Q: A phenylalanine in a loop, beside a largely hydrophobic helical stretch, marks this site on an MscS mechanosensitive channel domain protein from a Candidatus Falkowbacteria bacterium.

The target is: MAVAFAAKDALANVFGSLVIVLDKPFKIGDWITANGVEGVVEEISFRSTCVRTFPQELVYIPNSLLSNTPITNFTARQKRRIDFTLGLTYSSTQEQIADFIQRMKDYLSNHPDIYPDVIRVHFINYGASSLDIRVTCYARTGDHVKYLDVLNDVNLAVLELLKKSGVSCAFPSTSVYFETPLHKTAATQAPFPIEEKAKL

The starting minibinder is: DDEEDKDEILEQVKKIMREFIDDLKEEVKKDGGEEEAKKLFYAVLEIMVELLKGYGYDEEKIESVKEELMEAFKED

This is the structural model for those sequences.
Amino acid sequence: MAVAFAAKDALANVFGSLVIVLDKPFKIGDWITANGVEGVVEEISFRSTCVRTFPQELVYIPNSLLSNTPITNFTARQKRRIDFTLGLTYSSTQEQIADFIQRMKDYLSNHPDIYPDVIRVHFINYGASSLDIRVTCYARTGDHVKYLDVLNDVNLAVLELLKKSGVSCAFPSTSVYFETPLHKTAATQAPFPIEEKAKL
Amino acid sequence: DDEEDKDEILEQVKKIMREFIDDLKEEVKKDGGEEEAKKLFYAVLEIMVELLKGYGYDEEKIESVKEELMEAFKED
């Protein structure tokens, strides 16, 4: 009877192990999470898969369980998220901001290494020192070095597009209040407004 | 390429099956049941063959792997 009980479990686990090797939801060396276990796959045997957790524990997961549970494979990422916020100066006009947003969307849509179907560029917030534009898109890569190359392209393009739209990145600023007018200040109708209120 | 990847997968399949064979042999040494172990081995071997066919592996390679594992099971 011992072989008969082992046979049922052995069939389920051997089948699970063969499917894992053939379908390759993960491989040795992958960083995965499954059923509350997170770590790096060290071994796939006929009965179980061994995962080394980040605290360095070894967890043996039955292959039959892995066949029937959702597996997140962090190593098999096919795309990488690019997500940042630009703070533009309060001197930026509505027309300038709208122009920058459109130029940014056009650039990202036409970049060969960026997915065009999830591009978000929005004016999201009146910040303490800045008008905040959030940019979200995805690079067509899971590779870290290639991701950094795409990120570099985007960051350099931001500099050019800011220039084309006539807007600038904001610096942290403090408002200065003058309770009496300064003597001999030549007020032209020009173009040097005090931009910001105190941040603290 | 694809053919090299399939050859590596077949080596992993063989490794898994050899581990299973070794486990069966240890259970037989402990508890007996040689005929039950033999039936189980051939059942699992047939599952392996059908999975490999379903994944599009070459039948000559499947037969070669099958024969190698049958020989491994018969070894001491």

How do they meet?

A: Two binder helices lie along that stretch, the first also reaching the target's Phe46. All structures and binding outcomes here are computed estimates, not measurements.

Q: Take leucine in place of binder Gln12, valine in place of Ile16 and glutamine in place of Leu40. The originals touch target Val21; Ser17, Val21 and Phe46; and Ala7 and Leu11, respectively. Is this mutant predicted to bind more strongly?

A: No, far more weakly. No reliable pose emerges, so the cause is unclear.

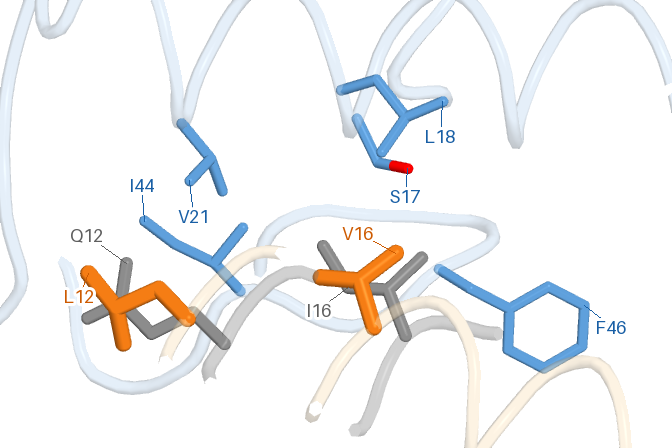
Valine at 16 and leucine at 12 near Ser17, Val21 and Phe46, with old side chains gray, new ones orange and target residues blue. Each close-up shows one of several predicted models, with close polar atoms joined by dashes; the text follows the consensus of the predictions, so the two can differ.

Q: From the start again, combine those mutations at 16 and 40 with tyrosine in place of Ala37, which has no steady contact. What happens to complex formation?

A: It is predicted to be disfavoured. Val16 keeps only target Phe46, Gln40 only Ala7, and Tyr37 gains nothing. Lost packing may contribute.

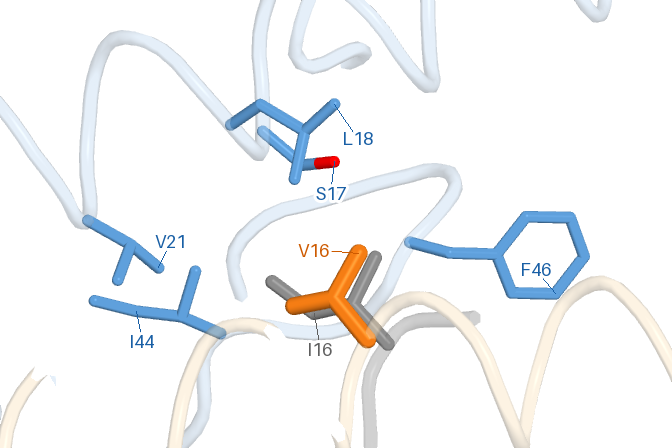
Valine at 16 near target Ser17, Val21 and Phe46.

Q: Try glycine in place of Phe20, methionine in place of Leu51 and valine in place of Leu52. These touch target Val14 and Phe46; Phe15 and Leu18; and Leu22. Does association weaken or strengthen?

A: It weakens in the prediction. Met51 adds target Leu22 and Val52 retains it, but Gly20 only grazes Phe46. Losing the ring for helix-destabilizing glycine is a plausible cause.

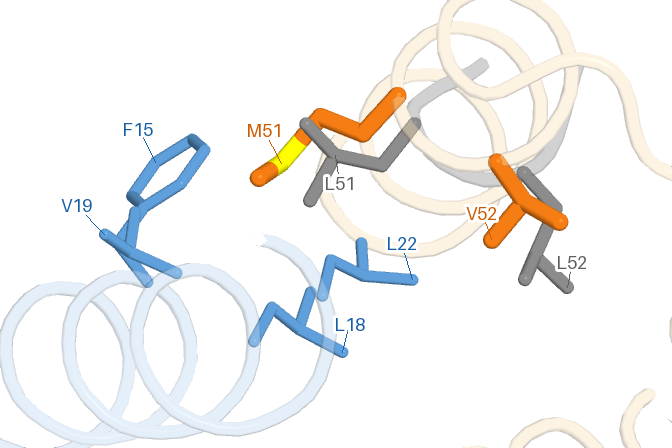
Methionine at 51 and valine at 52 near target Phe15, Leu18 and Leu22.

Q: Consider alanine in place of Val13, isoleucine in place of Glu19 and leucine in place of Phe20. Val13 touches target Leu18, Phe20 touches Val14 and Phe46, and Glu19, near like-charged Glu43, contacts Ser45 and Phe46 and hydrogen-bonds to the latter's backbone. Would binding stay the same?

A: No, it is predicted to fall sharply, with no dependable pose. Isoleucine's side chain cannot form that hydrogen bond, which may matter.

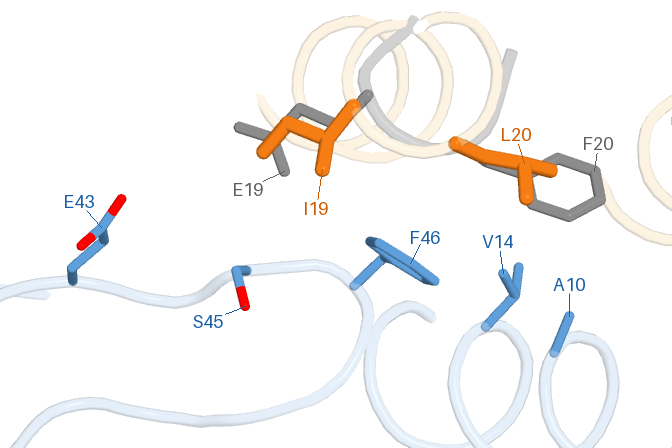
Isoleucine at 19 and leucine at 20 near target Val14, Ser45 and Phe46.

Q: Suppose leucine goes in place of Val13 alone, against target Leu18. What happens?

A: Little change is predicted. Leu13 also reaches target Val21 and Leu22, so extra contacts need not help.

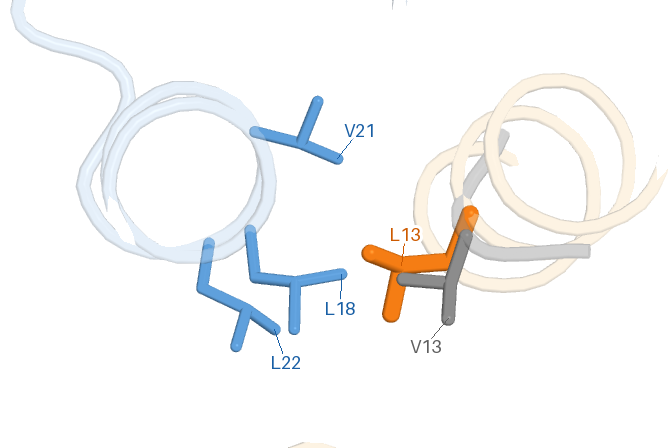
Leucine at 13 near target Leu18, Val21 and Leu22.

Q: Take phenylalanine in place of Glu36, alanine in place of Leu40 and asparagine in place of Tyr57. They touch target Val3; Ala7 and Leu11; and Leu22. Is stronger binding predicted?

A: No, much weaker. The pose is uncertain, though shrinking two side chains that cover hydrophobic surface could be responsible.

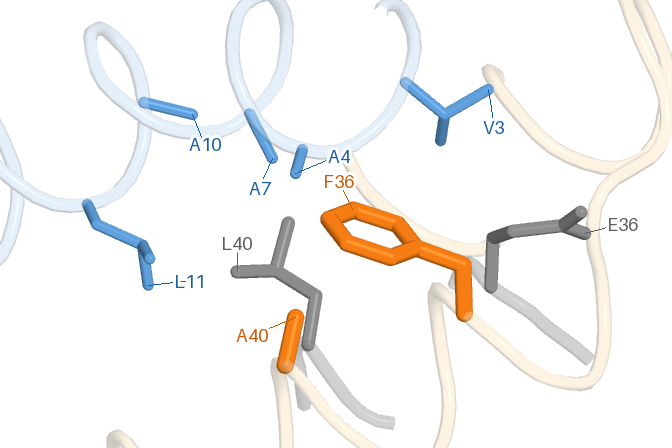
Phenylalanine at 36 and alanine at 40 near target Val3, Ala7 and Leu11.

Q: How does threonine in place of Ile9, which rests against target Lys24, affect complex formation?

A: It is predicted to be favoured. Thr9 touches target Val21 and hydrogen-bonds to Lys24, whose charged tip probably suits a hydroxyl better than hydrocarbon. This becomes the best design so far.

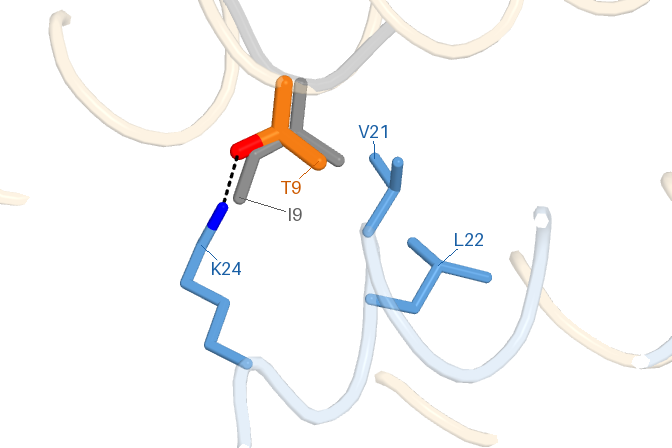
Threonine at 9 near target Val21 and Lys24.

Q: Add tyrosine in place of Phe20, glutamine in place of Leu40 and asparagine in place of Tyr55. They touch target Val14 and Phe46; Ala7 and Leu11; and Leu22 and Asp23, the last through a hydrogen bond. Does association weaken or strengthen?

A: Neither, by prediction. Tyr20 and Gln40 keep those partners, Asn55 barely reaches its own, and binder Val44 loses target Val14. The preserved contacts may suffice, but the mutations are not kept.

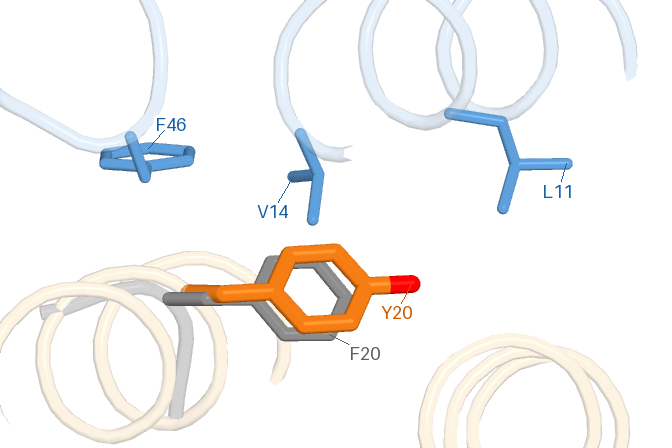
Tyrosine at 20 near target Val14 and Phe46.

Q: Try isoleucine in place of both Glu19 and Asp23, and valine in place of Leu51. Glu19 bonds to target Phe46's backbone, Asp23 touches Phe46 and pairs with Arg47, and Leu51 covers Phe15, Leu18 and Leu22. Would binding hold?

A: No, a steep drop is predicted, without a trustworthy pose. Removing both polar links to the loop is a likely reason.

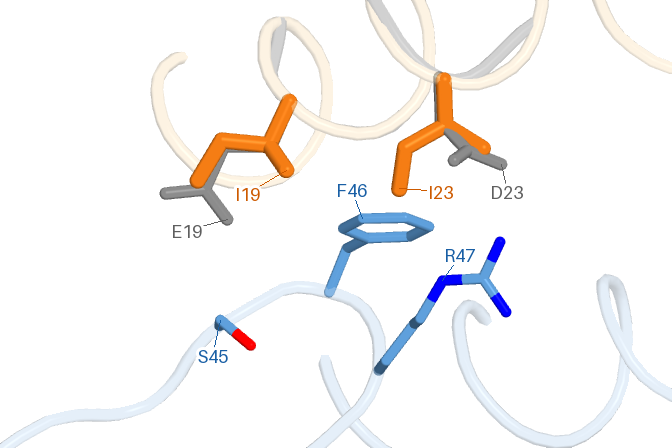
Isoleucines at 19 and 23, overlaid on the earlier pose, near target Ser45, Phe46 and Arg47.

Q: Suppose phenylalanine goes in place of Ile47, which touches target Phe15, with lysine in place of Leu51 and asparagine in place of Tyr55, whose partners include Leu22. What happens?

A: Binding is predicted to improve. Phe47 spans target Phe15, Leu18 and Val19, while Lys51 touches Leu22 and forms a salt bridge with Asp23. Asn55 makes little contact, but binder Val13 gains Leu22 and Val44 gains Phe15. The ring may take over leucine's packing while lysine matches the charge. All three carry forward.

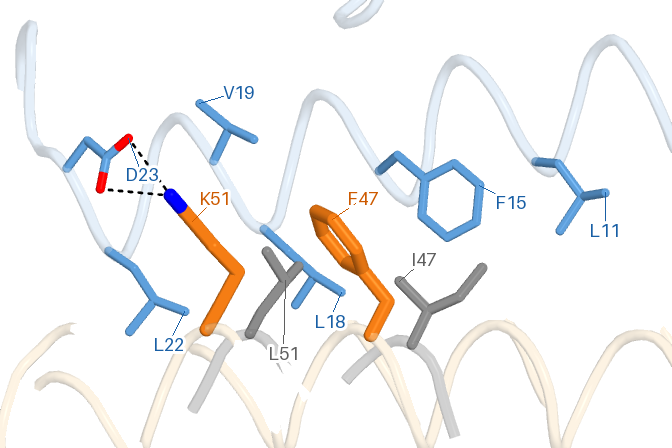
Lysine at 51 and phenylalanine at 47 near target Phe15, Leu18, Val19 and Asp23.

Q: Now take tyrosine in place of both Phe20 and binder Asp23, and arginine in place of Lys53. Phe20 touches target Val14 and Phe46, Asp23 meets Phe46 and Arg47, and Lys53 has no steady partner. Is stronger binding predicted?

A: Yes. Tyr23 lies against target Ala7, Ala10, Phe46 and Arg47, hydrogen-bonding to Arg47 and Ala6's backbone. Tyr20 keeps its contacts, Arg53 makes none, and Glu19 picks up Ser45. Linking helix and loop plausibly outweighs the lost salt bridge, though Tyr23 is never tried alone. This is now the best design so far.

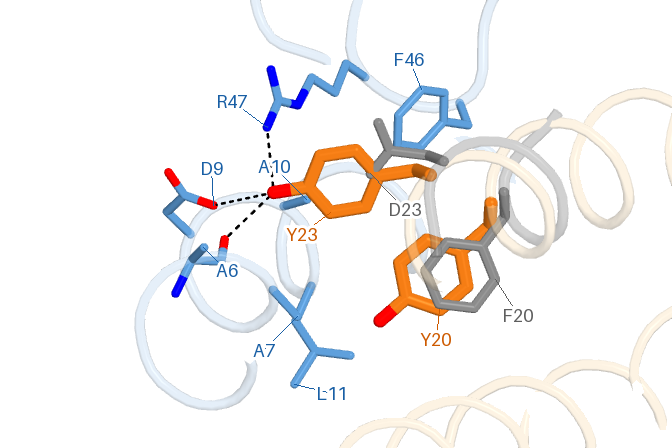
Tyrosines at 23 and 20 near target Ala6, Ala10, Phe46 and Arg47.

Q: Consider phenylalanine in place of Glu36, glutamine in place of Leu40 and alanine in place of Val44. These touch target Ala4; Ala7 and Leu11; and Val14 and Phe15. What of complex formation?

A: It is predicted to be essentially unaffected. Gln40 and Ala44 only brush the target, but Phe36 adds Ala7 and Tyr20 adds Ala10 and Leu11, perhaps compensating. Nothing is kept.

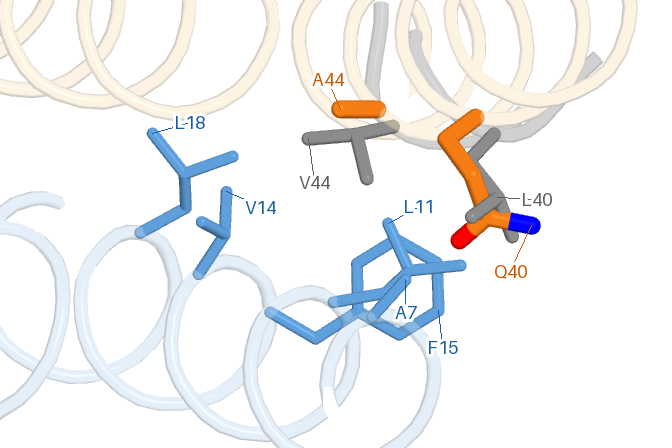
Alanine at 44 and glutamine at 40 near target Ala7, Leu11 and Val14.

Q: Try histidine in place of Thr9, glutamate in place of Val44 and isoleucine in place of Asn55. Thr9 bonds to target Lys24, Val44 touches Val14 and Phe15, and Asn55 skims Leu22 and Asp23. Does association weaken or strengthen?

A: It weakens greatly in the prediction. His9 bonds to target Val21's backbone instead, Ile55 meets Leu22, and binder Gln12 and Tyr57 lose contacts. Glu44 sits among Val14, Phe15 and Leu18, where burying a charge probably costs more than its hydrogen bond to Phe15's backbone returns.

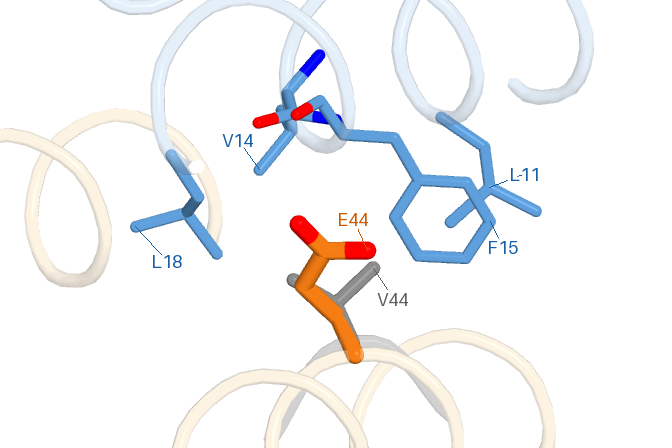
Glutamate at 44 near target Val14, Phe15 and Leu18.

Q: With only methionine in place of Leu52, against target Leu22, would binding stay the same?

A: Yes, roughly, according to the prediction. Met52, similarly hydrophobic, keeps that contact. Binder Met48 gains target Leu18 and Asn55 bonds to Asp23, while Lys51 loses Leu22. Leu52 stays.

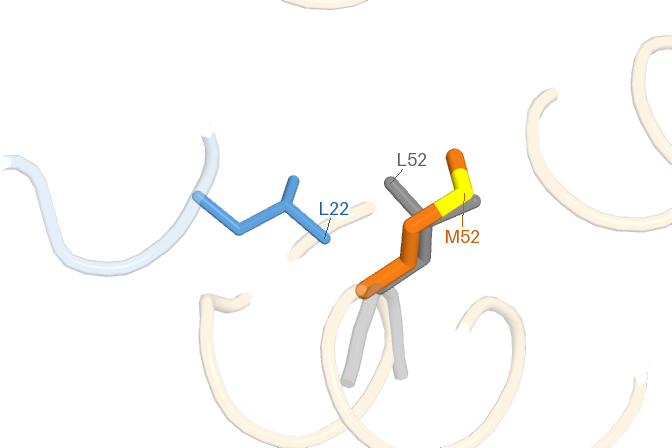
Methionine at 52 beside target Leu22.

Q: Suppose valine goes in place of Leu40, leucine in place of Phe47 and arginine in place of Leu52. They cover target Ala7 and Leu11; Phe15, Leu18 and Val19; and Leu22. What happens?

A: Predicted binding weakens markedly. Val40 keeps only Ala7, Leu47 only Phe15, and Arg52 brings charge beside Leu22, which binder Lys51 and Tyr57 no longer touch. New hydrogen bonds elsewhere apparently cannot replace the hydrophobic cover.

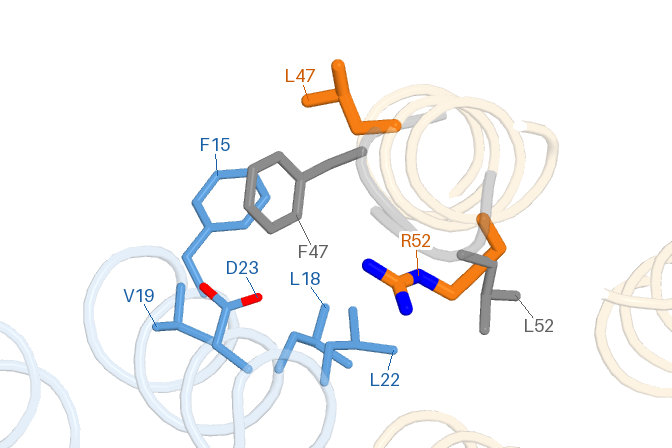
Leucine at 47 and arginine at 52 near target Phe15, Leu18, Val19 and Leu22.

Q: Take just valine in place of Ile16, which touches target Ser17, Val21 and Phe46. Is stronger binding predicted?

A: No, it appears comparable. Val16 trades Val21 for Ser45, and binder Lys15 pairs with target Glu43, possibly offsetting lost packing. Ile16 stays.

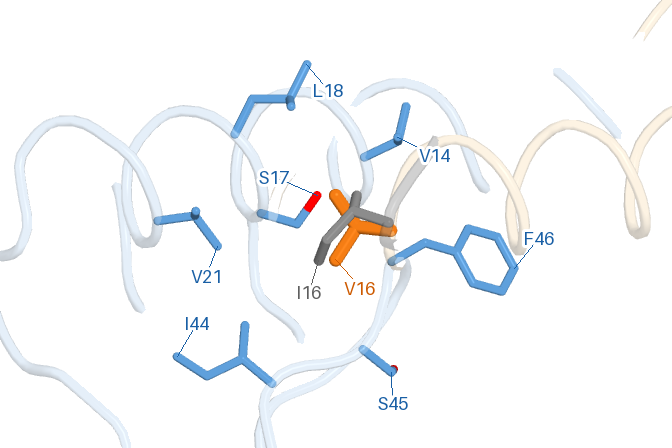
Valine at 16 near target Ser17, Val21, Ser45 and Phe46.

Q: Which design is best overall?

A: The one carrying Thr9, Tyr20, Tyr23, Phe47, Lys51, Arg53 and Asn55, predicted to bind far better than the start, with a confidently modelled interface.

Its sequence is: DDEEDKDETLEQVKKIMREYIDYLKEEVKKDGGEEEAKKLFYAVLEFMVEKLRGNGYDEEKIESVKEELMEAFKED

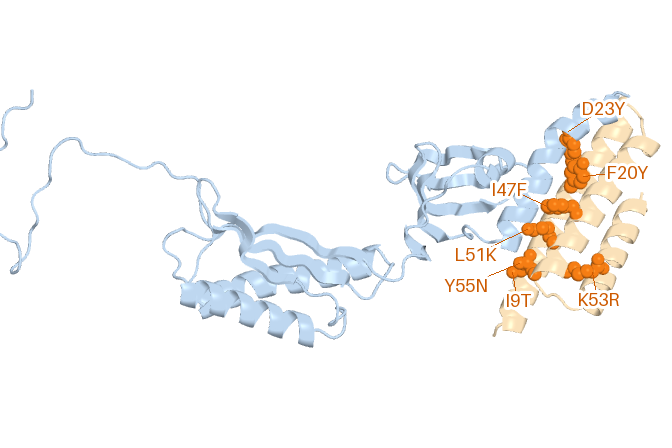
The final complex, target pale blue and binder pale orange, with side chains changed from the start as orange spheres.

Q: What does this target want from a binder?

A: The predictions favor aromatic rings at binder positions 20 and 23 around target Phe46, and at 47 over Phe15, Leu18 and Val19. Hydrophobic side chains suit 13, 16, 44 and 52, with some latitude in size, while 40 sometimes tolerates glutamine. Polar partners belong at the edges: binder Thr9 for target Lys24, Glu19 for Phe46's backbone, Tyr23 for Arg47 and Lys51 for Asp23.

They disfavor mutants that strip polar links to the loop, remove the ring at 20 or put charge at 44 or 52. Those changes all come with other mutations, so their individual costs remain inferences.